# A helical minibinder against a mycobacterial polyketide cyclase family protein

The target, a polyketide cyclase / dehydrase and lipid transport protein from Mycobacteriales: MAVTGNKEVDIEAEPAAVLEVLADVEGLPSWSPVHKKIEVLDRYDDGRPHHVKMAVSILGINDEQVVEYTWSDTKVSWDLVEGSQQKSQHGEYTLTPTAKGTHVAFSLTVDPKIPVPGFLVKKGTKTVLEAATEGLRQQVVG

The starting design, a 93-residue minibinder: SQKERNERAIEDLLRRLKNLVKKAERIVEELKEKPDVEKAEKALEEIKEENKEIKEGINELGDAPDDEEVQDKFIELFRKLSNLYGEIEKLAQ

Predicted starting complex, target first:
């Protein structure tokens, strides 16, 4: 059964600056507690990451994943290519200009191979959503 | 009382999950000594089926596992099981 989490954050920086932090995937281990190691496998012609291998950890549950990124000026998304703990994953950030900067909407949908009970889903989702939004905000402006 | 029934159900589910973790540990050890793709695939299915029953049993308790110590026990055991499941998948390749 797929699990979806959504969270939004306002960041006092231009969308391009937020997107640059998101495009620097090799920096993820320095600010996201979920991401332990990153290896960019290949890149688009414009230098944006295309396939990225990553070691992630959520509540001590470890996974080594490959994801495929898709980019635009206002959106980054990814889909799981392979991983040992998940059947599928789709994530996305949508960036909307505001008067003071950028409104960031994060969405993540995961279908785990080993389902866990609802209270653990809630804990894991909260951890990921906080890292993806408040963690991103602090990296951009902090 | 409902509280006593919930506590017994929690204890039974923790025992089942602990036994499943022990089973997964033994399977990993056995597969490392003697690789066997069919055994690994069978183990993955059996673990998935028992995990589903345990998860459904916990979900039926609703908010009853509200004690932080109880929740931590479940987290630790599911963490171990998830990591062991991943090891068995690697040994099945």
């Amino acid at each position: 059964m797929a699990v979806t989490g959504n969270k939004e954050v306002d960041i006092e920086a231009e969308p391009a600056a937020v997107l640059e932090v998101l495009a620097d995937v090799e920096g993820l281990p320095s600010w996201s507690p979920v991401h332990k190691k990153i290896e960019v496998l290949d890149r688009y012609d414009d230098g944006r990451p295309h396939h990225v291998k990553m070691a992630v950890s959520i509540l001590g549950i470890n996974d080594e994943q490959v994801v495929e990124y898709t980019w635009s000026d206002t959106k980054v998304s990814w889909d799981l290519v392979e991983g040992s703990q998940q059947k599928s994953q789709h994530g996305e950030y949508t960036l909307t200009p505001t008067a003071k900067g950028t409104h960031v909407a994060f969405s993540l949908t995961v279908d785990p191979k080993i389902p866990v009970p609802g209270f653990l889903v809630k804990k894991g989702t909260k951890t990921v959503l906080e890292a993806a939004t408040e963690g991103l905000r602090q990296q951009v402006v902090g | 009382s409902q509280k006593e029934r919930n506590e017994r159900a929690i204890e039974d589910l923790l025992r089942r999950l602990k036994n499943l973790v022990k089973k997964a540990e033994r399977i990993v050890e056995e597969l490392k000594e003697k690789p066997d793709v069919e055994k690994a695939e069978k183990a993955l299915e059996e673990i998935k089926e028992e995990n589903k029953e345990i998860k459904e049993g916990i979900n039926e308790l609703g908010d009853a596992p509200d004690d932080e110590e109880v929740q931590d026990k479940f987290i630790e055991l599911f963490r171990k099981l998830s990591n062991l499941y991943g090891e068995i998948e690697k040994l099945a390749q």

The site had two parts. One was a largely nonpolar target loop, Lys113 to Pro117, leading into a helix bearing Phe119, Leu120 and Lys123. The other comprised the target's Gly60, the strand residues Ile61 and Asn62, and a loop containing Gln85. The binder's helix 2 lay against the first part, while its helix 3 spanned both.

All structures and binding effects described here, however plausible, were computed rather than measured. Each trial changed the best binder so far, called the parent, and was compared with it.

## The face of helix 3

The first trial was Phe78Val, replacing a ring that rested on the target's Pro117 and Leu120. Against the target, it made for an essentially unchanged binder in the prediction, and was not kept. Valine reached both residues, and the binder's Pro65 gained contact with target Phe119. A smaller nonpolar side chain apparently sufficed.

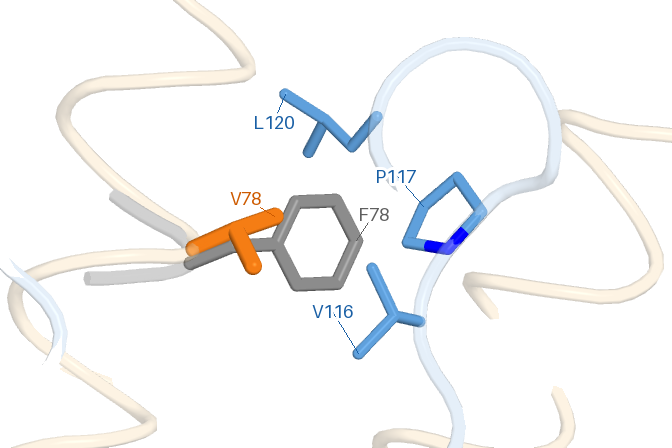
Phe78Val, with the old side chain in gray, the new one in orange, and target Val116, Pro117 and Leu120 in blue. Throughout, dashed lines are the polar contacts of just the one model drawn; the text counts only contacts that most of the models share.

Arg79Glu reversed the charge of a residue lying against the target's Gly60 and Ile61. According to the model, this likely had little effect on binding, so the parent stood. Glutamate touched the same pair, while binder Ser82 and Glu89 added contacts with target Gln85 and Lys113, respectively. The sign of the charge seemed unimportant here.

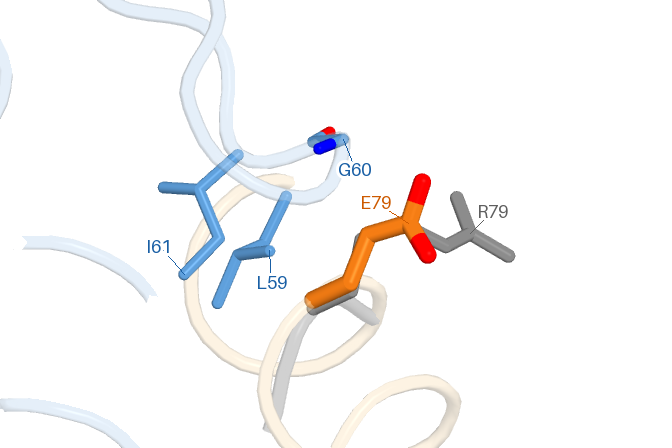
Arg79Glu beside target Leu59, Gly60 and Ile61.

Tyr85Phe removed the hydroxyl from a ring that leaned on target Ile114. Set against the parent, the variant was indistinguishable in predicted binding and was left aside. Phenylalanine still met Ile114, suggesting that the hydroxyl contributed little.

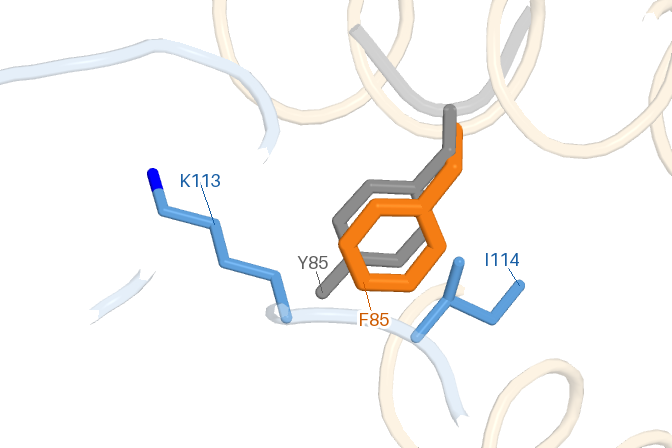
Tyr85Phe beside target Lys113 and Ile114.

Glu89Gln neutralized a side chain that formed a salt bridge with target Lys113. It made for a binder of about the same computed strength and was not adopted. Glutamine only grazed target Ser84 and Lys113, but a salt bridge appeared between binder Lys90 and target Glu64, perhaps offsetting the loss.

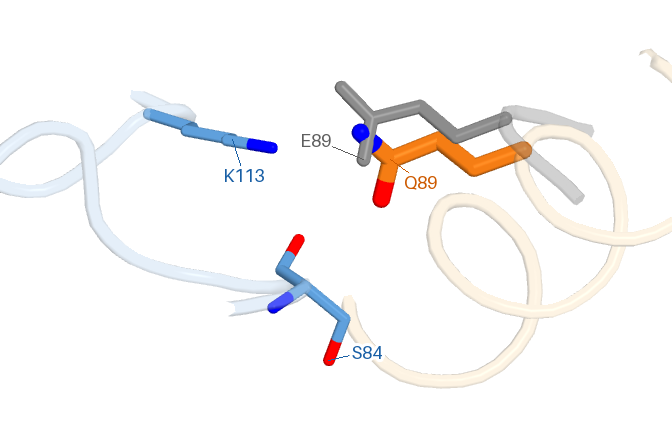
Glu89Gln near target Ser84 and Lys113.

Arg79Ala cut the long side chain lying against target Gly60 and Ile61 down to a methyl group. The model indicated that this likely enhanced binding greatly, and the variant became the parent. Alanine touched only Gly60, while binder Asn83 settled against target Asn62 and binder Ile75 reached target Phe119. Glycine has no side chain and so leaves its backbone accessible; a small residue opposite it probably let helix 3 fit more snugly.

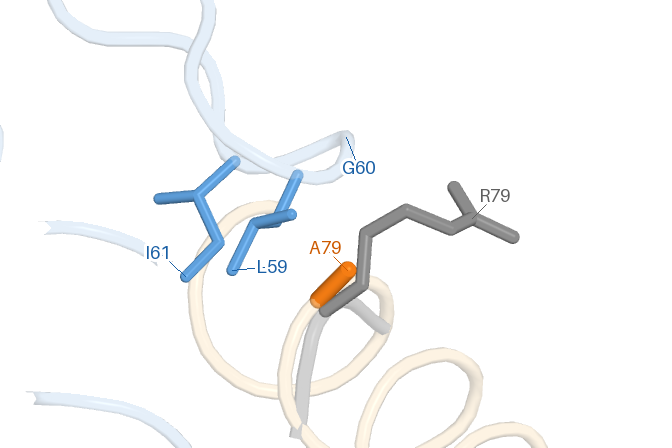
Arg79Ala opposite target Leu59, Gly60 and Ile61.

## Polar contacts around the site

Asn83Tyr replaced an amide that nestled against target Asn62 and hydrogen-bonded to the backbone of both that residue and Gly60. Compared with the parent, now carrying Ala79, its predicted binding was inferior, and it was dropped. Tyrosine merely brushed target Gln85, and binder Ala79 and Ser82 lost their contacts with target Gly60 and Ile61. Despite gains elsewhere, the ring seemed a poor substitute for a compact hydrogen-bonding group.

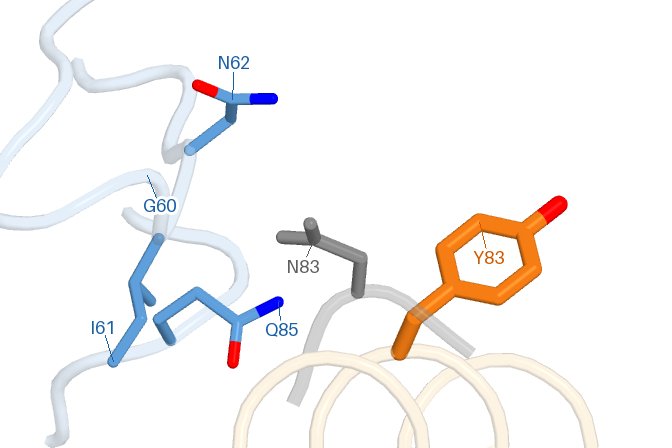
Asn83Tyr with target Gly60, Ile61, Asn62 and Gln85.

Glu89Gln was tried on this parent too, where the glutamate both lay against target Lys113 and paired with its charge. It again made for a binder predicted to be about as good, and glutamate stayed. Glutamine hydrogen-bonded to Lys113 and to the backbone of target Ser84, plausibly an even exchange for the salt bridge.

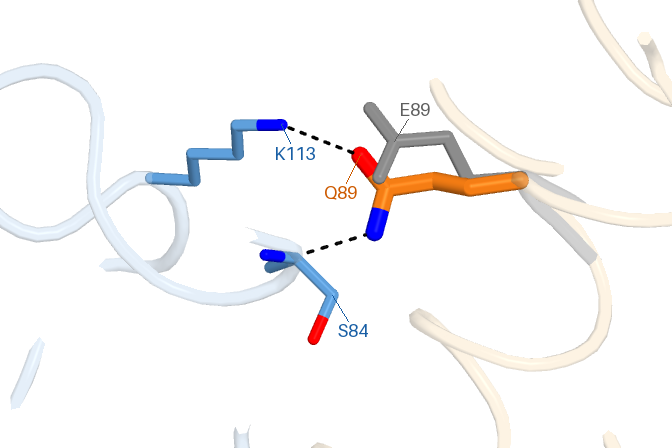
Glu89Gln with target Ser84 and Lys113.

Asn59Phe, on helix 2, replaced a residue hydrogen-bonded to the backbone of target Gly118. By the model's account, binding was likely unaffected, and the parent remained. Phenylalanine found no lasting contact with the target, so the original bond was probably worth little. Hydrogen bonds can add little when water serves as an equally good partner.

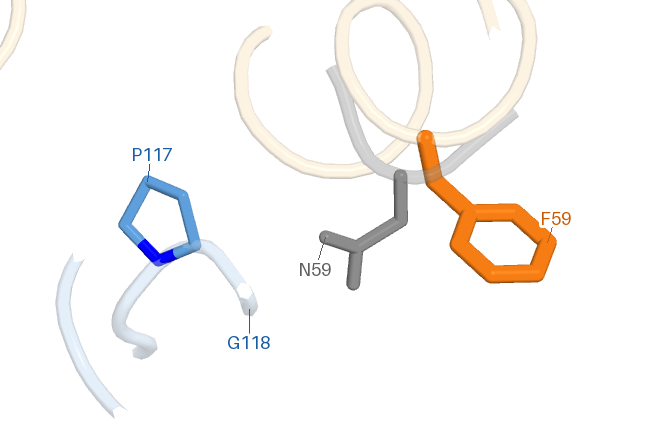
Asn59Phe near target Pro117 and Gly118.

## Packing along helix 3

Phe74Arg put a charged side chain in place of a ring that met target Phe119. Beside the parent, its computed binding was far inferior, and it was discarded. Arginine still touched Phe119, so the contacts alone did not explain the drop. A likely cause was the cost of drawing a charge out of water into a nonpolar patch previously filled by an aromatic ring.

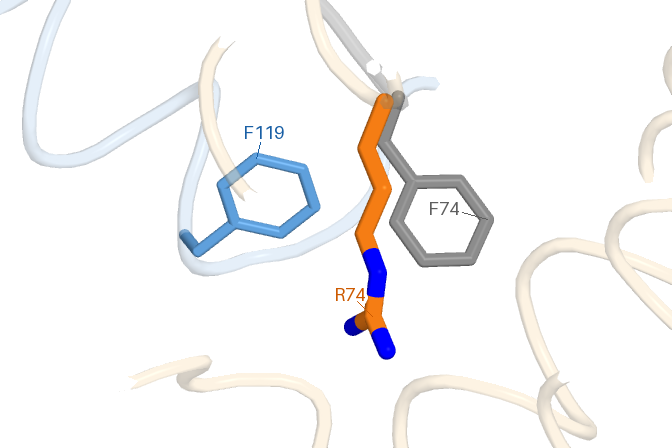
Phe74Arg beside target Phe119.

Ala79Ile + Asn83Ala enlarged the residue touching target Gly60 and removed the amide bonded to the backbone of target Gly60 and Asn62. The pair made for a far worse binder in the prediction, and neither change was kept. Isoleucine met target Ile61 and Gln85, alanine only skimmed target Ser84 and Gln85, and binder Ser82 lost its hold on Ile61 and Gln85. Crowding at 79, lost bonds at 83, or both could have been responsible.

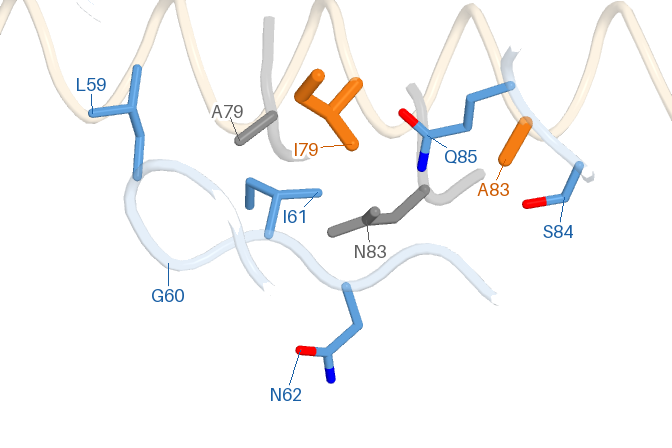
Ala79Ile + Asn83Ala among target Leu59 to Asn62, Ser84 and Gln85.

## The target's loop from Lys113 to Pro117

Tyr85Val exchanged the ring on target Ile114 for a short, branched side chain. From what the model showed, this likely diminished binding, so tyrosine stayed. Valine still touched Ile114. Since phenylalanine had been tolerated, the broad surface of an aromatic ring was probably what mattered.

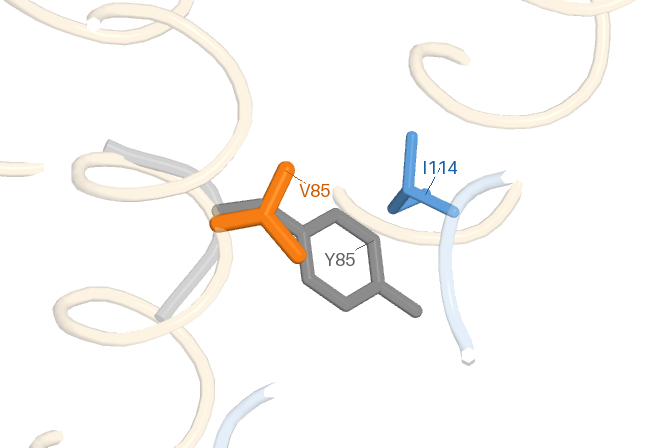
Tyr85Val beside target Ile114.

Lys55Val changed a helix 2 residue that lay across target Pro115, Val116 and Pro117. Set against the parent, the variant showed superior predicted binding and took its place. Valine kept those contacts, while binder Lys48 took over from Asn51 in touching target Ile114. The three target side chains offer no partner for a charge, so a compact nonpolar residue probably suited them better than a flexible lysine.

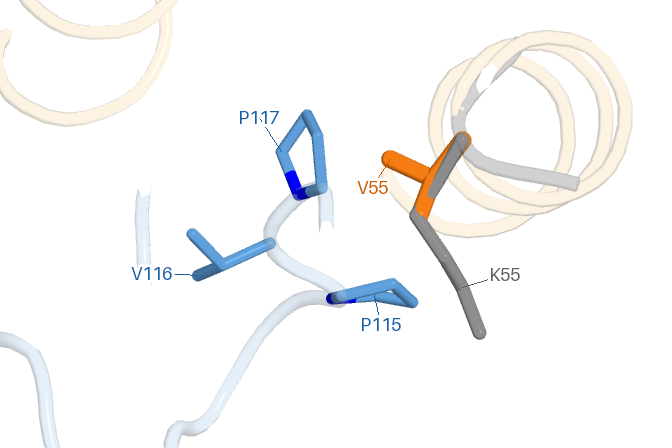
Lys55Val against target Pro115, Val116 and Pro117.

With Val55 and Ala79 in place, Glu89Gln once more removed the charge paired with target Lys113. The modelled result was an essentially unchanged binder, and the change was not carried forward. Glutamine again hydrogen-bonded to Lys113 and the target's Ser84 backbone, supporting the view that either polar arrangement served.

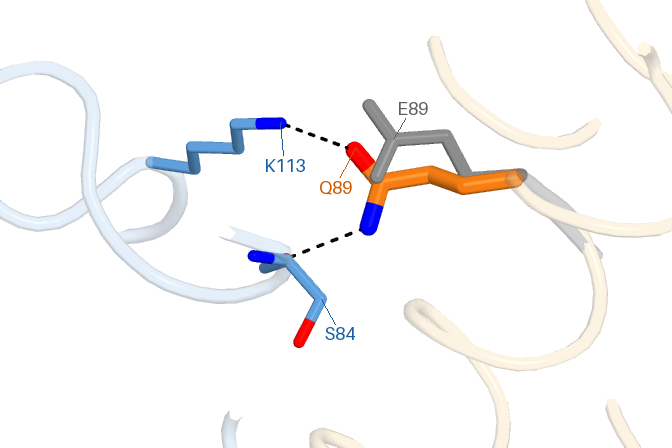
Glu89Gln alongside target Ser84 and Lys113.

## Opposite the target's glycines

Ala79Gly removed the methyl group that touched target Gly60. The model suggested that this likely weakened binding, and alanine was retained. Glycine scarcely reached target Gly60 and Ile61, and binder Lys48 and Ile75 lost contact with target Ile114 and Phe119, respectively. Alanine seemed to strike a balance: it took less room than arginine or glutamate, yet offered packing and helix stability that glycine lacked.

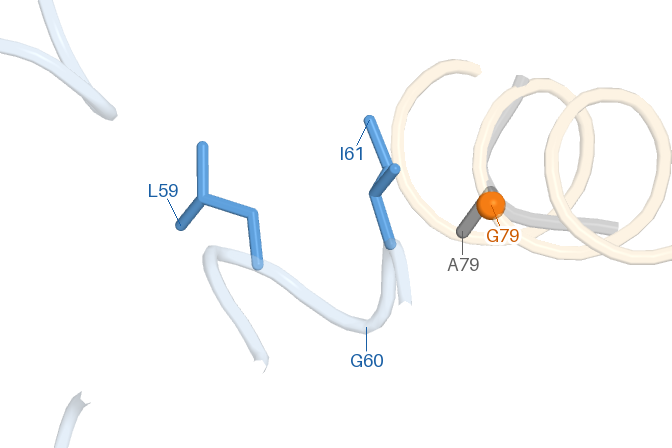
Ala79Gly opposite target Leu59, Gly60 and Ile61.

Asn59Lys placed a positive charge where asparagine bonded to the backbone of target Gly118. Its predicted binding could not be told from that of the parent, which stayed. Lysine made no persistent target contact, and binder Lys52 lost touch with target Pro115. As with phenylalanine, the bond at 59 appeared dispensable.

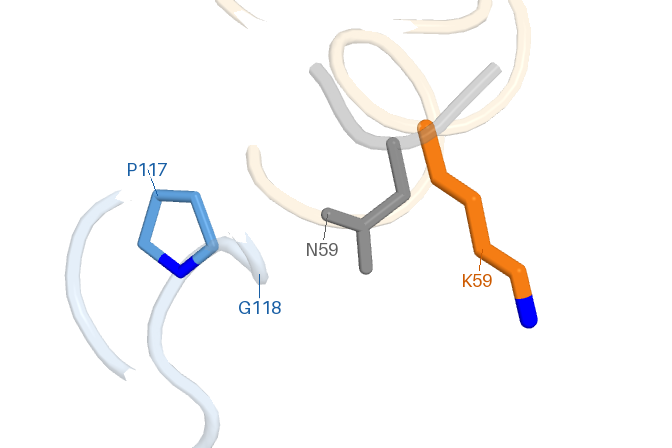
Asn59Lys near target Pro117 and Gly118.

## Around the target's Phe119 and Leu120

Pro65Met + Phe78Val changed a binder loop residue touching target Phe119 and a helix 3 ring that, in this parent, rested on target Pro117. Together they made for a better predicted binder, and both were carried forward. Methionine kept the Phe119 contact, while valine met both Pro117 and target Leu120. The earlier neutral result for Phe78Val hinted that flexible methionine helped by fitting around Phe119. That trial used a different parent, however, and Pro65Met was never tried alone, so the credit stayed with the pair.

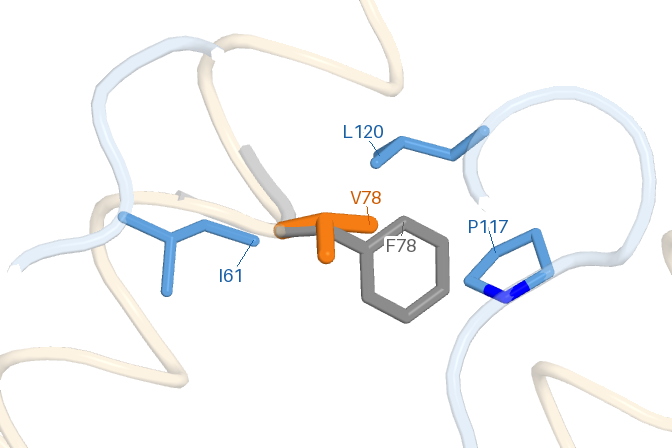
The Phe78Val change with target Ile61, Pro117 and Leu120.

## Helix 1 and the far end of helix 3

Ala9Glu added a charge on helix 1, at a position with no regular target contact. According to the model, it likely left binding as it was, and it was not kept. Glutamate did not engage the target either, as expected so far from the interface.

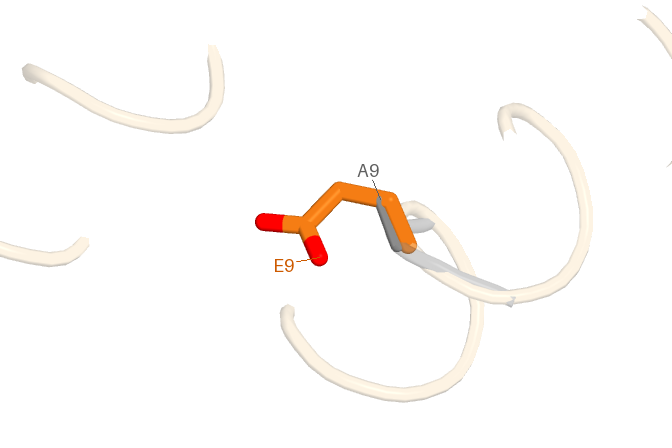
Ala9Glu, with no target residue close enough to be drawn.

Tyr85Lys replaced the ring against target Ile114 with a flexible, charged chain. Compared with the parent, its computed binding was inferior, and tyrosine remained. Lysine still touched Ile114 and added a hydrogen bond to the target's Ser84 backbone, but binder Glu89 no longer lay against target Lys113. As with valine, losing the ring was the likely cost, possibly compounded by a positive charge near Lys113.

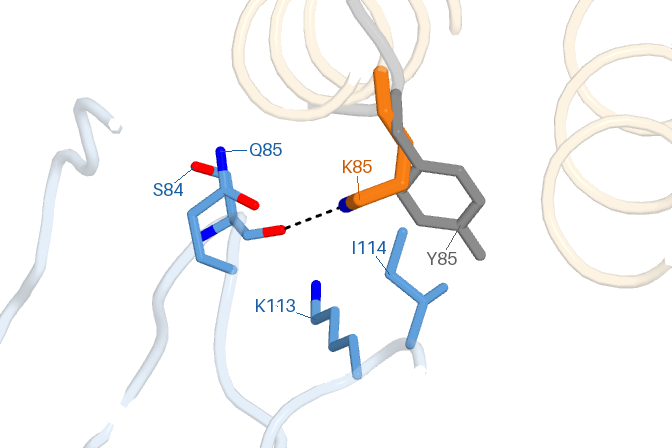
Tyr85Lys among target Ser84, Gln85, Lys113 and Ile114.

## The interface as a whole

The best design in the series carried Lys55Val + Pro65Met + Phe78Val + Arg79Ala. It was predicted to bind far better than the starting design, and its interface was modelled with confidence.

Its sequence: SQKERNERAIEDLLRRLKNLVKKAERIVEELKEKPDVEKAEKALEEIKEENKEIVEGINELGDAMDDEEVQDKFIELVAKLSNLYGEIEKLAQ

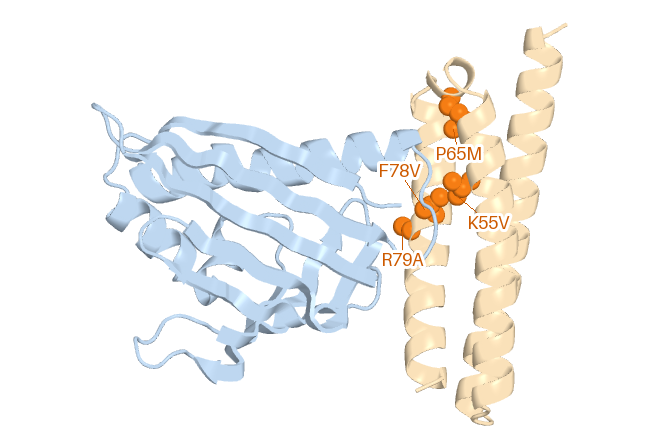
The whole final complex, with the target in pale blue, the binder in pale orange, and side chains that differ from the start as orange spheres.

The predictions favored a largely nonpolar binder surface over the target's stretch from Ile114 to Leu120. That meant valine rather than lysine at binder position 55, phenylalanine at 74, and an aromatic ring at 85, with Met65 and Val78 favored as a pair. Binder Ile58 and Ile75 also lined this surface but were never varied.

Opposite target Gly60 and Asn62, the predictions favored a close fit, with alanine at binder position 79, which gave the largest gain, and asparagine at 83 to bond with the target's backbone. Other polar positions were more forgiving: 89 accepted glutamate or glutamine, and 59 tolerated losing its hydrogen bond. The choices to avoid, by these predictions, were arginine at 74, long side chains or glycine at 79, giving up the asparagine at 83, and trading the ring at 85 for a short or charged side chain.